The target is a DUF4440 domain-containing protein from Burkholderiaceae, possibly a single domain of it: MQEDFQQAVEAIERVRCEATLGDDWTTLAQIFSNELAFVHSTGYVHDKIGYLDFLRTRVKTLRISRPASPTCKIMRGGVLVFGPIDQQMERRADAGIVNVSGWTTQLWTRNDNAWKLIHQQSTRRSE

The starting binder is a nanobody (VHH), numbered sequentially along its chain: DVQLQASGGGSVQAGGSLRLSCVASQNISNMIVVGWYRQVPGSQRERVALIINQKTVYAGSVEGRFTISRDNAKNSIYLQMNNLKPEDSAVYYCRAENSKAYWGQGTQVTVSS

In silico complex, binder last:
């Protein structure tokens, strides 16, 4: 049912945020599609391996939260998720603090009864 | 609303085994995420094992020693813990999630050397 799809994606998105905060690379790898495109608010684009390496080697996430519940649109082939996100990260090289207030647009697909994040697009909110 | 009741904790010598159980108050077949977390005083709760998207993931420190399983017919989630080490001592919490996350009350595992 459509509500079941929305509930599943919302649950996995909560786990994605928790896993990012906790450096849980193995759980993130299960959530990400092998076809992931992750577009950062800075304009950099990573695939699945590149984004996991970025999280492992370049930044430590200190805070990640959604200040409002995202909206979900159920479509043939997937679920679109849109909403605000706040992140604080520490650069691993120099301990510099980065704060990002952004919008995310995510596309989730279902393959073999598994929901995978296939695309995340981030845009910085006006500060 | 789903209630989770964790059990099976206790004291065991290093090298021993324990089996944790978590019984849900209603059917859990629609739970997309189920798992076990643990917490020692003064630390954040950490993931031990999850079934997410019908795949299992384990913390590196327990891989090969612990096995998560679920039995939807019994509304239950299990953690088989073998070759226990003193560093496995913690309160273990089960989790199940669909529309929101539900947590068990915790069960203490104490491993003595």
């Amino acid at each position: 049912m459509q509500e079941d799809f929305q509930q599943a994606v919302e649950a996995i998105e909560r786990v994605r945020c928790e896993a990012t905060l906790g450096d849980d690379w193995t759980t993130l790898a299960q959530i990400f599609s092998n076809e992931l495109a992750f577009v950062h608010s800075t304009g950099y684009v990573h695939d699945k391996i590149g984004y996991l390496d970025f999280l492992r080697t370049r930044v430590k996430t200190l805070r990640i939260s959604r200040p409002a519940s995202p909206t979900c649109k159920i479509m043939r082939g997937g679920v679109l998720v849109f909403g605000p996100i706040d992140q604080q990260m520490e650069r691993r090289a120099d301990a510099g603090i980065v704060n990002v207030s952004g919008w995310t647009t995510q596309l989730w697909t279902r393959n073999d009864n598994a929901w995978k994040l296939i695309h995340q697009q981030s845009t910085r909110r006006s500060e | 609303d789903v209630q989770l009741q964790a059990s099976g904790g206790g004291s065991v010598q290093a090298g021993g085994s324990l089996r944790l159980s978590c019984v849900a108050s209603q059917n859990i077949s629609n739970m997309i995420v189920v798992g076990w977390y643990r917490q020692v005083p003064g630390s954040q709760r950490e993931r031990v094992a999850l079934i997410i998207n019908q795949k299992t993931v384990y913390a590196g420190s327990v891989e090969g020693r612990f096995t998560i399983s679920r039995d939807n017919a019994k509304n239950s989630i299990y953690l088989q813990m073998n070759n226990l080490k003193p560093e496995d001592s913690a309160v273990y919490y089960c989790r199940a999630e669909n529309s929101k996350a539900y947590w068990g009350q915790g069960t203490q595992v104490t491993v003595s050397s």

The site is mostly helical. The target's Ala8, Ala11, Ile12, Val15 and Ile31 offer nonpolar surface, flanked by Arg14, Glu18, Asp24 and a strand running from Ala114 to Lys116. All structures here are predictions, and the binding outcomes are computed from them rather than measured. Each variant is built on the incumbent, the best design so far.

## Variant 1: position 95

For the Arg95Phe variant, predicted binding strength shrinks sharply. Arg95, in the binder's CDR3, forms a salt bridge with the target's Glu18, and with phenylalanine the complex cannot be modelled reliably. An uncharged ring cannot pair with a carboxylate, which suggests that this bridge is an anchor.

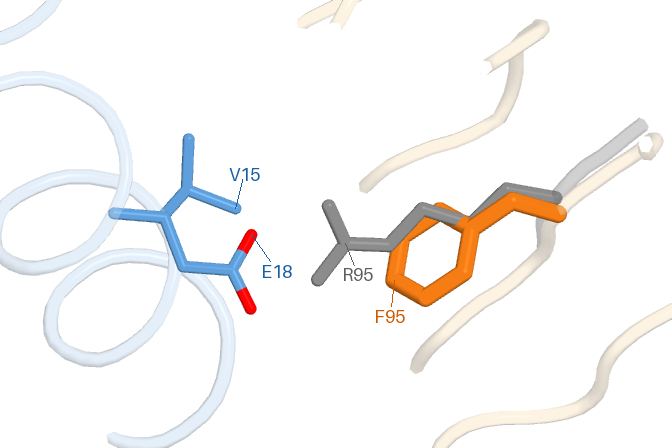
Arg95Phe near the target's Val15 and Glu18, with the old side chain gray, the new one orange and target residues blue. Here and below, any dashes link polar atoms that lie close in one sampled model; the description keeps to bonds found in a majority of the models.

## Variant 2: position 32

Following Ile32Leu, the target is predicted to be bound far worse than by the incumbent. Ile32, in CDR1, rests against the target's Ala8 and Ile12, whereas the leucine variant finds no dependable placement. These side chains are isomers, so shape is a likelier cause than hydrophobicity.

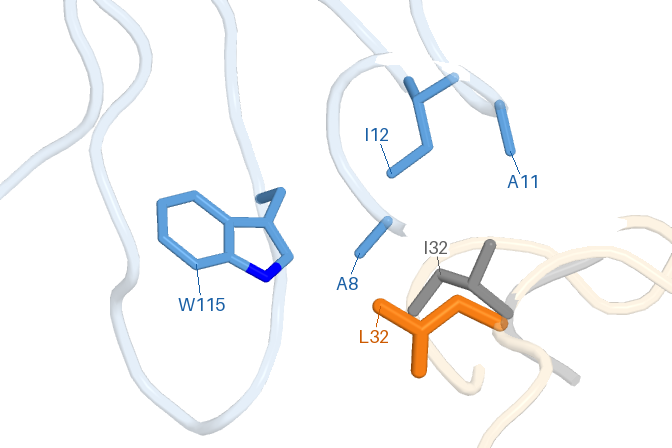
Ile32Leu with the target's Ala8, Ala11, Ile12 and Trp115.

## Variant 3: positions 52 and 53

The binder with Ile52Val and Asn53Ser is expected to bind far less avidly than the incumbent. In CDR2, Ile52 covers the target's Val15 and Ile31, while Asn53 lies against Ala114 and Trp115 and hydrogen-bonds to the Trp115 backbone. The variant's docking is uncertain. Both replacements are shorter and may fail to reach, but their effects cannot be separated.

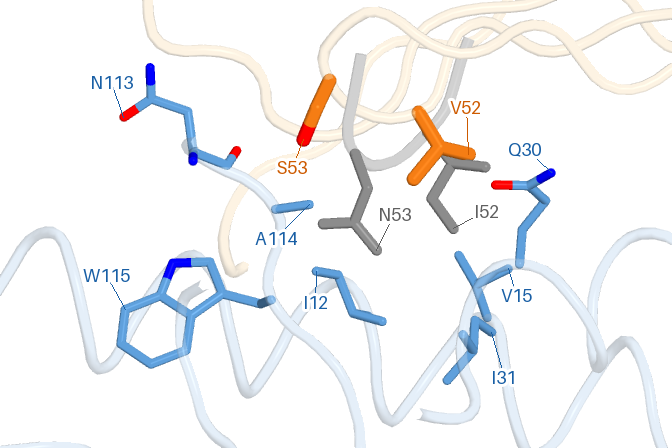
Ile52Val and Asn53Ser laid onto the earlier design's pose, near the target's Val15, Ile31, Ala114 and Trp115.

## Variant 4: position 57

The Val57Ile variant's predicted affinity is roughly maintained. Either CDR2 side chain sits against the target's Thr26 and Gln30, and the binder's framework Arg47 gains some packing with Asp24. The extra carbon appears tolerated but brings no advantage, so valine stays.

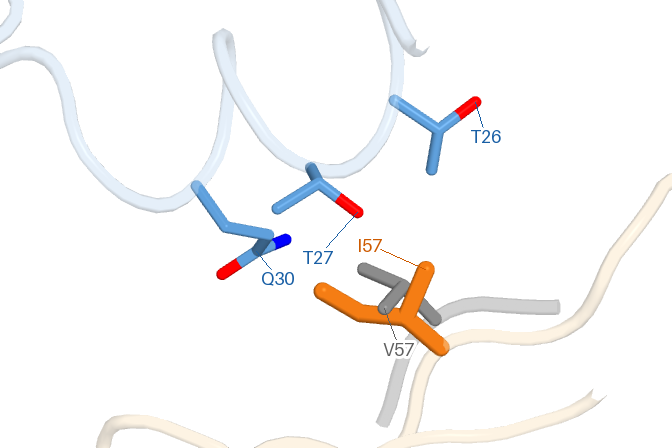
Val57Ile with the target's Thr26, Thr27 and Gln30.

## Variant 5: position 52

With Ile52Met, modelled binding strength shrinks. Methionine keeps the contacts with the target's Val15 and Ile31 and also reaches Ile12. However, the binder's Lys55 leaves Gln30 and comes close to the target's Lys116. Repulsion between these positive charges may outweigh the added packing.

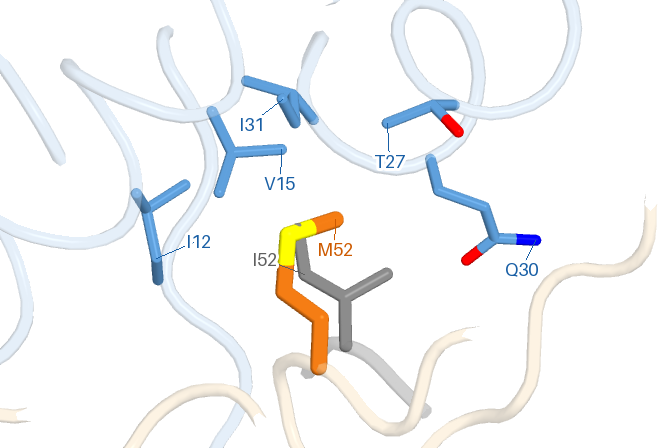
Ile52Met with the target's Ile12, Val15, Gln30 and Ile31.

## Variant 6: positions 53 and 54

Following Asn53Ile and Gln54Leu, predicted binding is far worse than the incumbent's. No trustworthy complex emerges. The binder's Gln54 only grazes the target's Asp112 and Asn113, so losing Asn53's hydrogen bond to Trp115 is the more obvious suspect, although the paired edits leave that unproven.

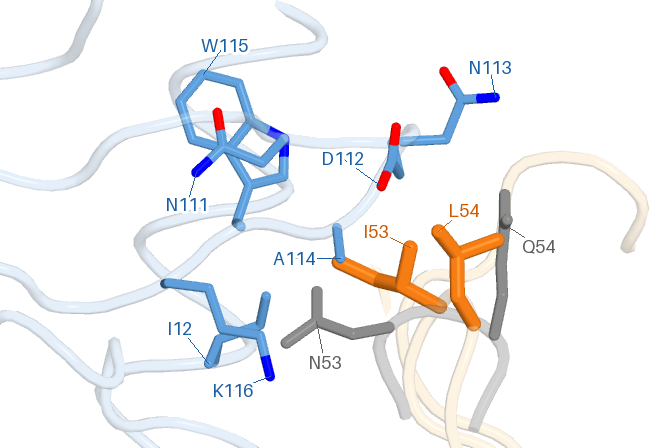
Asn53Ile and Gln54Leu laid onto the earlier design's pose, beside the target's Asn111 through Lys116.

## Variant 7: position 50

The binder with Leu50Met is expected to bind less avidly than the incumbent. Leu50, in CDR2, makes only marginal contact with the target's Val15 and Thr27, while methionine settles against both. These fuller contacts do not explain the decline.

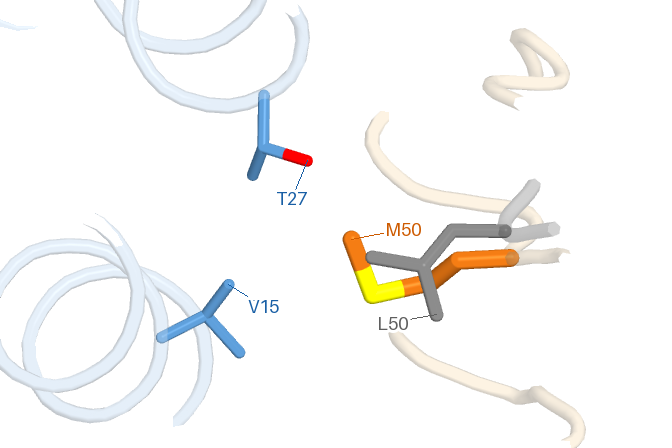
Leu50Met with the target's Val15 and Thr27.

## Variant 8: position 53

The Asn53Val variant's computed affinity decreases greatly. This edit alone is enough to leave the binder without a credible docking. Valine is near asparagine in size, but its side chain cannot hydrogen-bond to the target's Trp115 backbone, which probably needs a polar partner here.

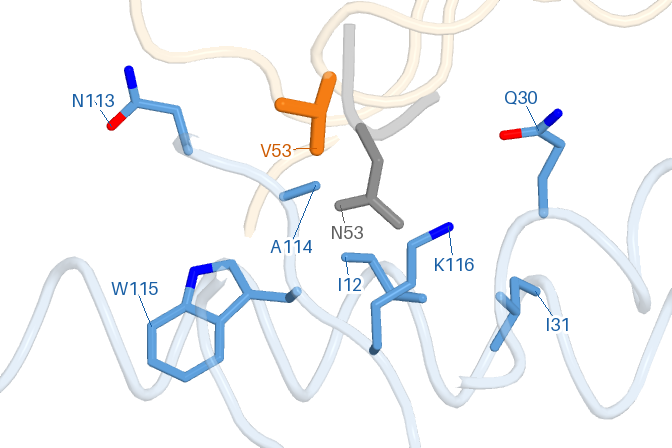
Asn53Val laid onto the earlier design's pose, near the target's Asn113, Ala114 and Trp115.

## Variant 9: position 98

For the Asn98Ala variant, predicted binding strength grows. Asn98, in CDR3, merely brushes the target's Gln7, Ala11 and Arg14, whereas Ala98 hydrogen-bonds to Arg14 through its backbone. Meanwhile the binder's Ile52 loses contact with Val15, and its Ser99 with Gln7. The smaller side chain may let the loop present its backbone more favorably. This variant becomes the incumbent.

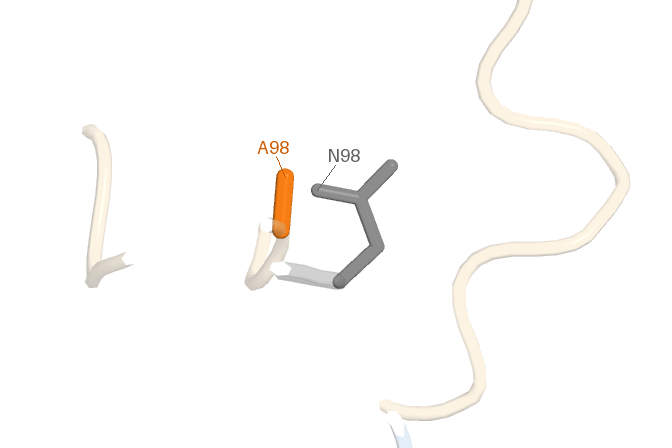
Asn98Ala, with no target residue close enough to be drawn.

## Variant 10: position 99

Following Ser99Met, the target is predicted to be bound far worse than by the incumbent. Ser99, in CDR3, now has only slight contact with the target's Arg14, and Met99 makes a backbone hydrogen bond to it. That does not account for the drop, though a nonpolar side chain may be ill suited to this charged patch.

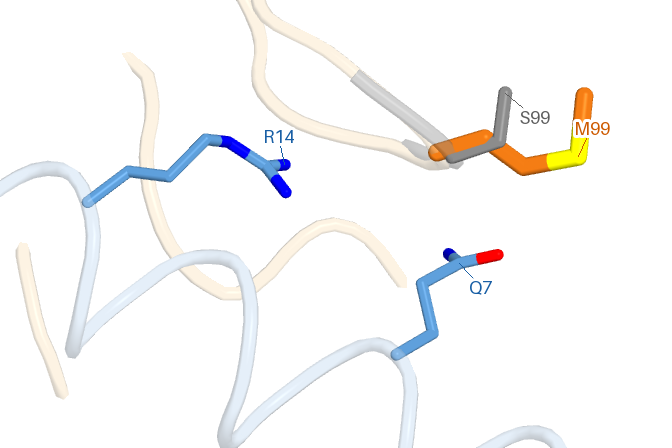
Ser99Met with the target's Gln7 and Arg14.

## Variant 11: position 53

The binder with Asn53Leu is expected to bind far less avidly than the incumbent. Its position on the target cannot be established. Leucine closely mimics asparagine's shape without the amide, strengthening the inference that the hydrogen bond to the target's Trp115 matters more than filling the space.

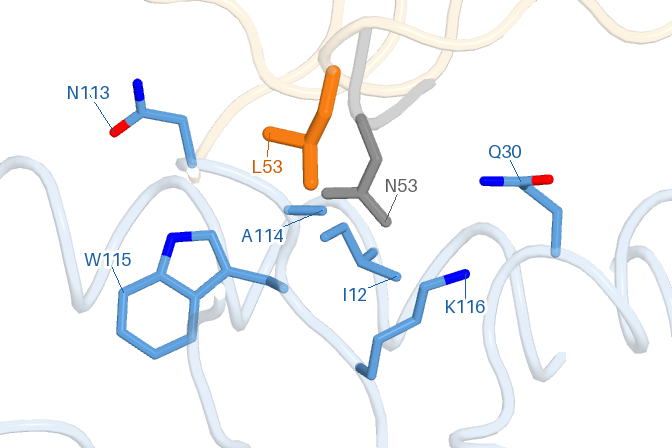
Asn53Leu laid onto the earlier design's pose, near the target's Asn113, Ala114, Trp115 and Lys116.

## Variant 12: position 99

The Ser99Arg variant's predicted affinity is about the same as the incumbent's. Arginine turns serine's slight contact with the target's Arg14 into a backbone hydrogen bond and adds a salt bridge with Glu3. Length alone therefore seems not to be methionine's problem. The new bridge yields no net gain, perhaps because Arg14's positive charge is nearby, and serine stays.

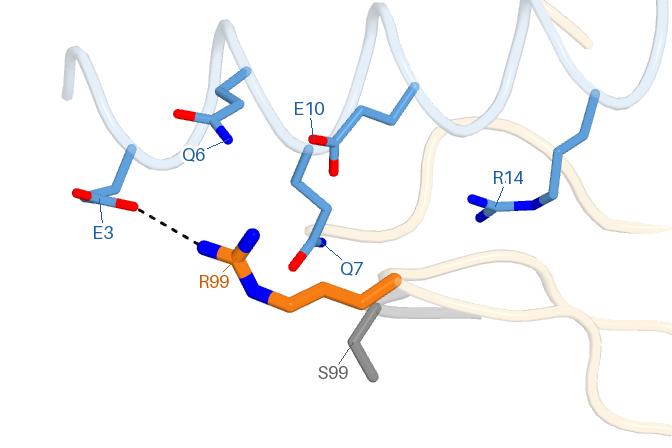
Ser99Arg with the target's Glu3, Gln6, Gln7, Glu10 and Arg14.

## Variant 13: positions 32 and 55

With Ile32Lys and Lys55Glu together, modelled binding strength grows. The binder's Lys32 keeps isoleucine's contact with the target's Ala8, gives up Ile12 and Trp115, and hydrogen-bonds to the Asn113 backbone. Glu55, in CDR2, stays against Gln30 and adds a salt bridge with the target's Lys116. Elsewhere, the binder's Val33 gains Ala11 and its Ile52 loses Ile31. Either new polar link could be responsible, and both edits enter the incumbent.

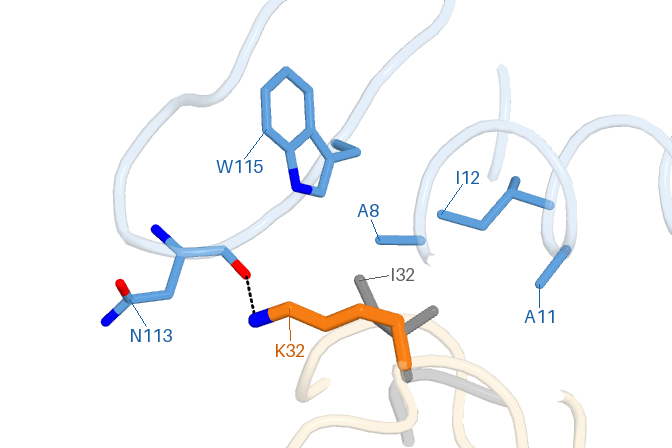
Ile32Lys with the target's Ala8, Ala11, Ile12, Asn113 and Trp115.

## Variant 14: positions 55 and 100

Following Glu55Lys and Lys100Asn, predicted binding is far worse than the incumbent's. The restored Lys55 still meets the target's Gln30, but the bridge to Lys116 disappears, while the binder's Ile52 regains Ile31. Position 100, in CDR3, only skims the target's Arg14 with either residue. The charge reversal is the likelier cause, though this variant does not isolate it.

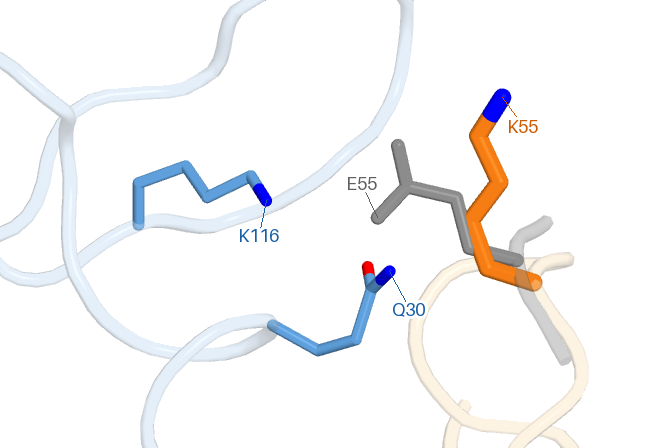
Glu55Lys with the target's Gln30 and Lys116.

## Variant 15: positions 52 and 99

The binder with Ile52Trp and Ser99Trp is expected to bind far less avidly than the incumbent. In the incumbent, Ile52 touches the target's Ile12, and Ser99's backbone hydrogen-bonds to Arg14. With both tryptophans, no binding arrangement is convincing. Crowding at 52 and a large nonpolar group at 99 are both plausible causes.

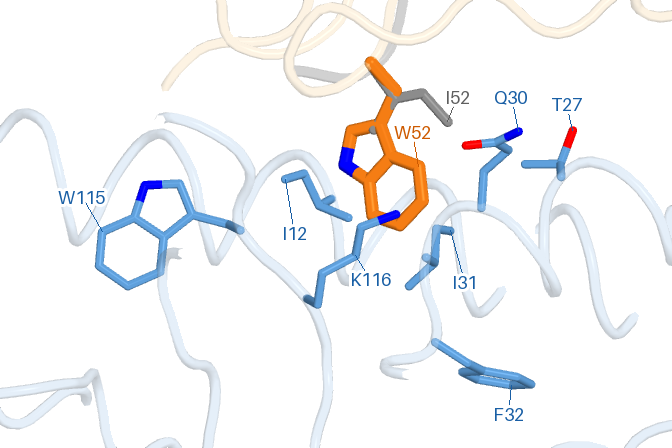
Ile52Trp laid onto the earlier design's pose, near the target's Ile12, Ile31, Phe32 and Trp115.

## Variant 16: position 97

The Glu97Asp variant's predicted affinity increases. Both CDR3 acids lie against the target's Ala11 and form a salt bridge with Arg14. The shorter aspartate may hold that bridge with less flexibility, but the contacts do not explain the gain, especially as the binder's Arg95 now sits close to the like-charged Arg14. The edit is kept.

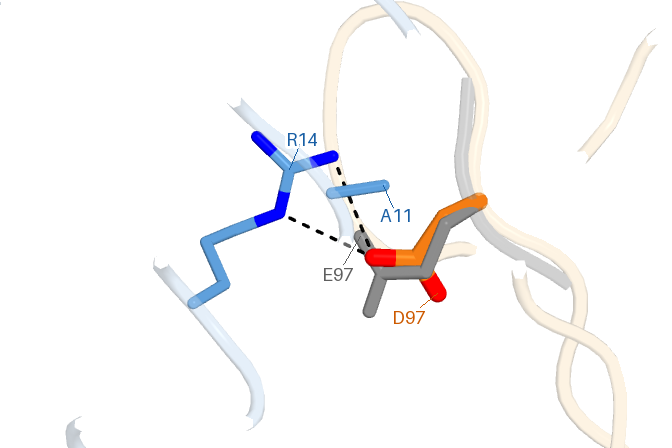
Glu97Asp with the target's Ala11 and Arg14.

## What the target wants

The best design carries Ile32Lys, Lys55Glu, Glu97Asp and Asn98Ala, and is predicted to bind far better than the starting nanobody, with a confidently modelled interface: DVQLQASGGGSVQAGGSLRLSCVASQNISNMKVVGWYRQVPGSQRERVALIINQETVYAGSVEGRFTISRDNAKNSIYLQMNNLKPEDSAVYYCRADASKAYWGQGTQVTVSS

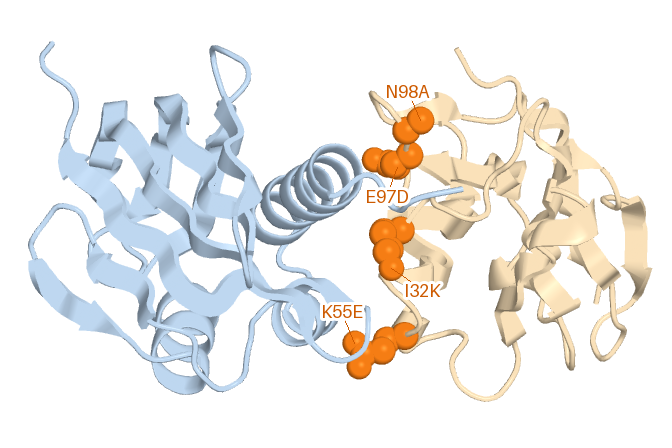
The whole final complex, with the target pale blue, the binder pale orange and side chains that differ from the start as orange spheres.

The predictions favor a modest nonpolar center surrounded by well-matched polar groups. The binder's Val33 covers the target's Ala11, Ile12 and Val15, and its Ile52 meets Ile12. Valine or isoleucine serves at 57, against Thr26 and Gln30.

Around that center, they favor the binder's Asn53 for the target's Trp115 backbone and its Arg95 for Glu18. The target's Arg14 is best met by aspartate at 97 and the backbones of Ala98 and Ser99. Lys32 and Glu55 are favored as a pair: in the final model, the first reaches the target's Glu3 and Asn113, and the second its Lys116. The binder's Arg47 engages Asp24 and Thr27, but remains untested.

The predictions argue against nonpolar replacements at binder positions 53, 95 and 99, leucine at 32, methionine at 50 or 52, and probably a positive charge at 55. On this surface, extra hydrophobic contact alone is no guide to better predicted binding.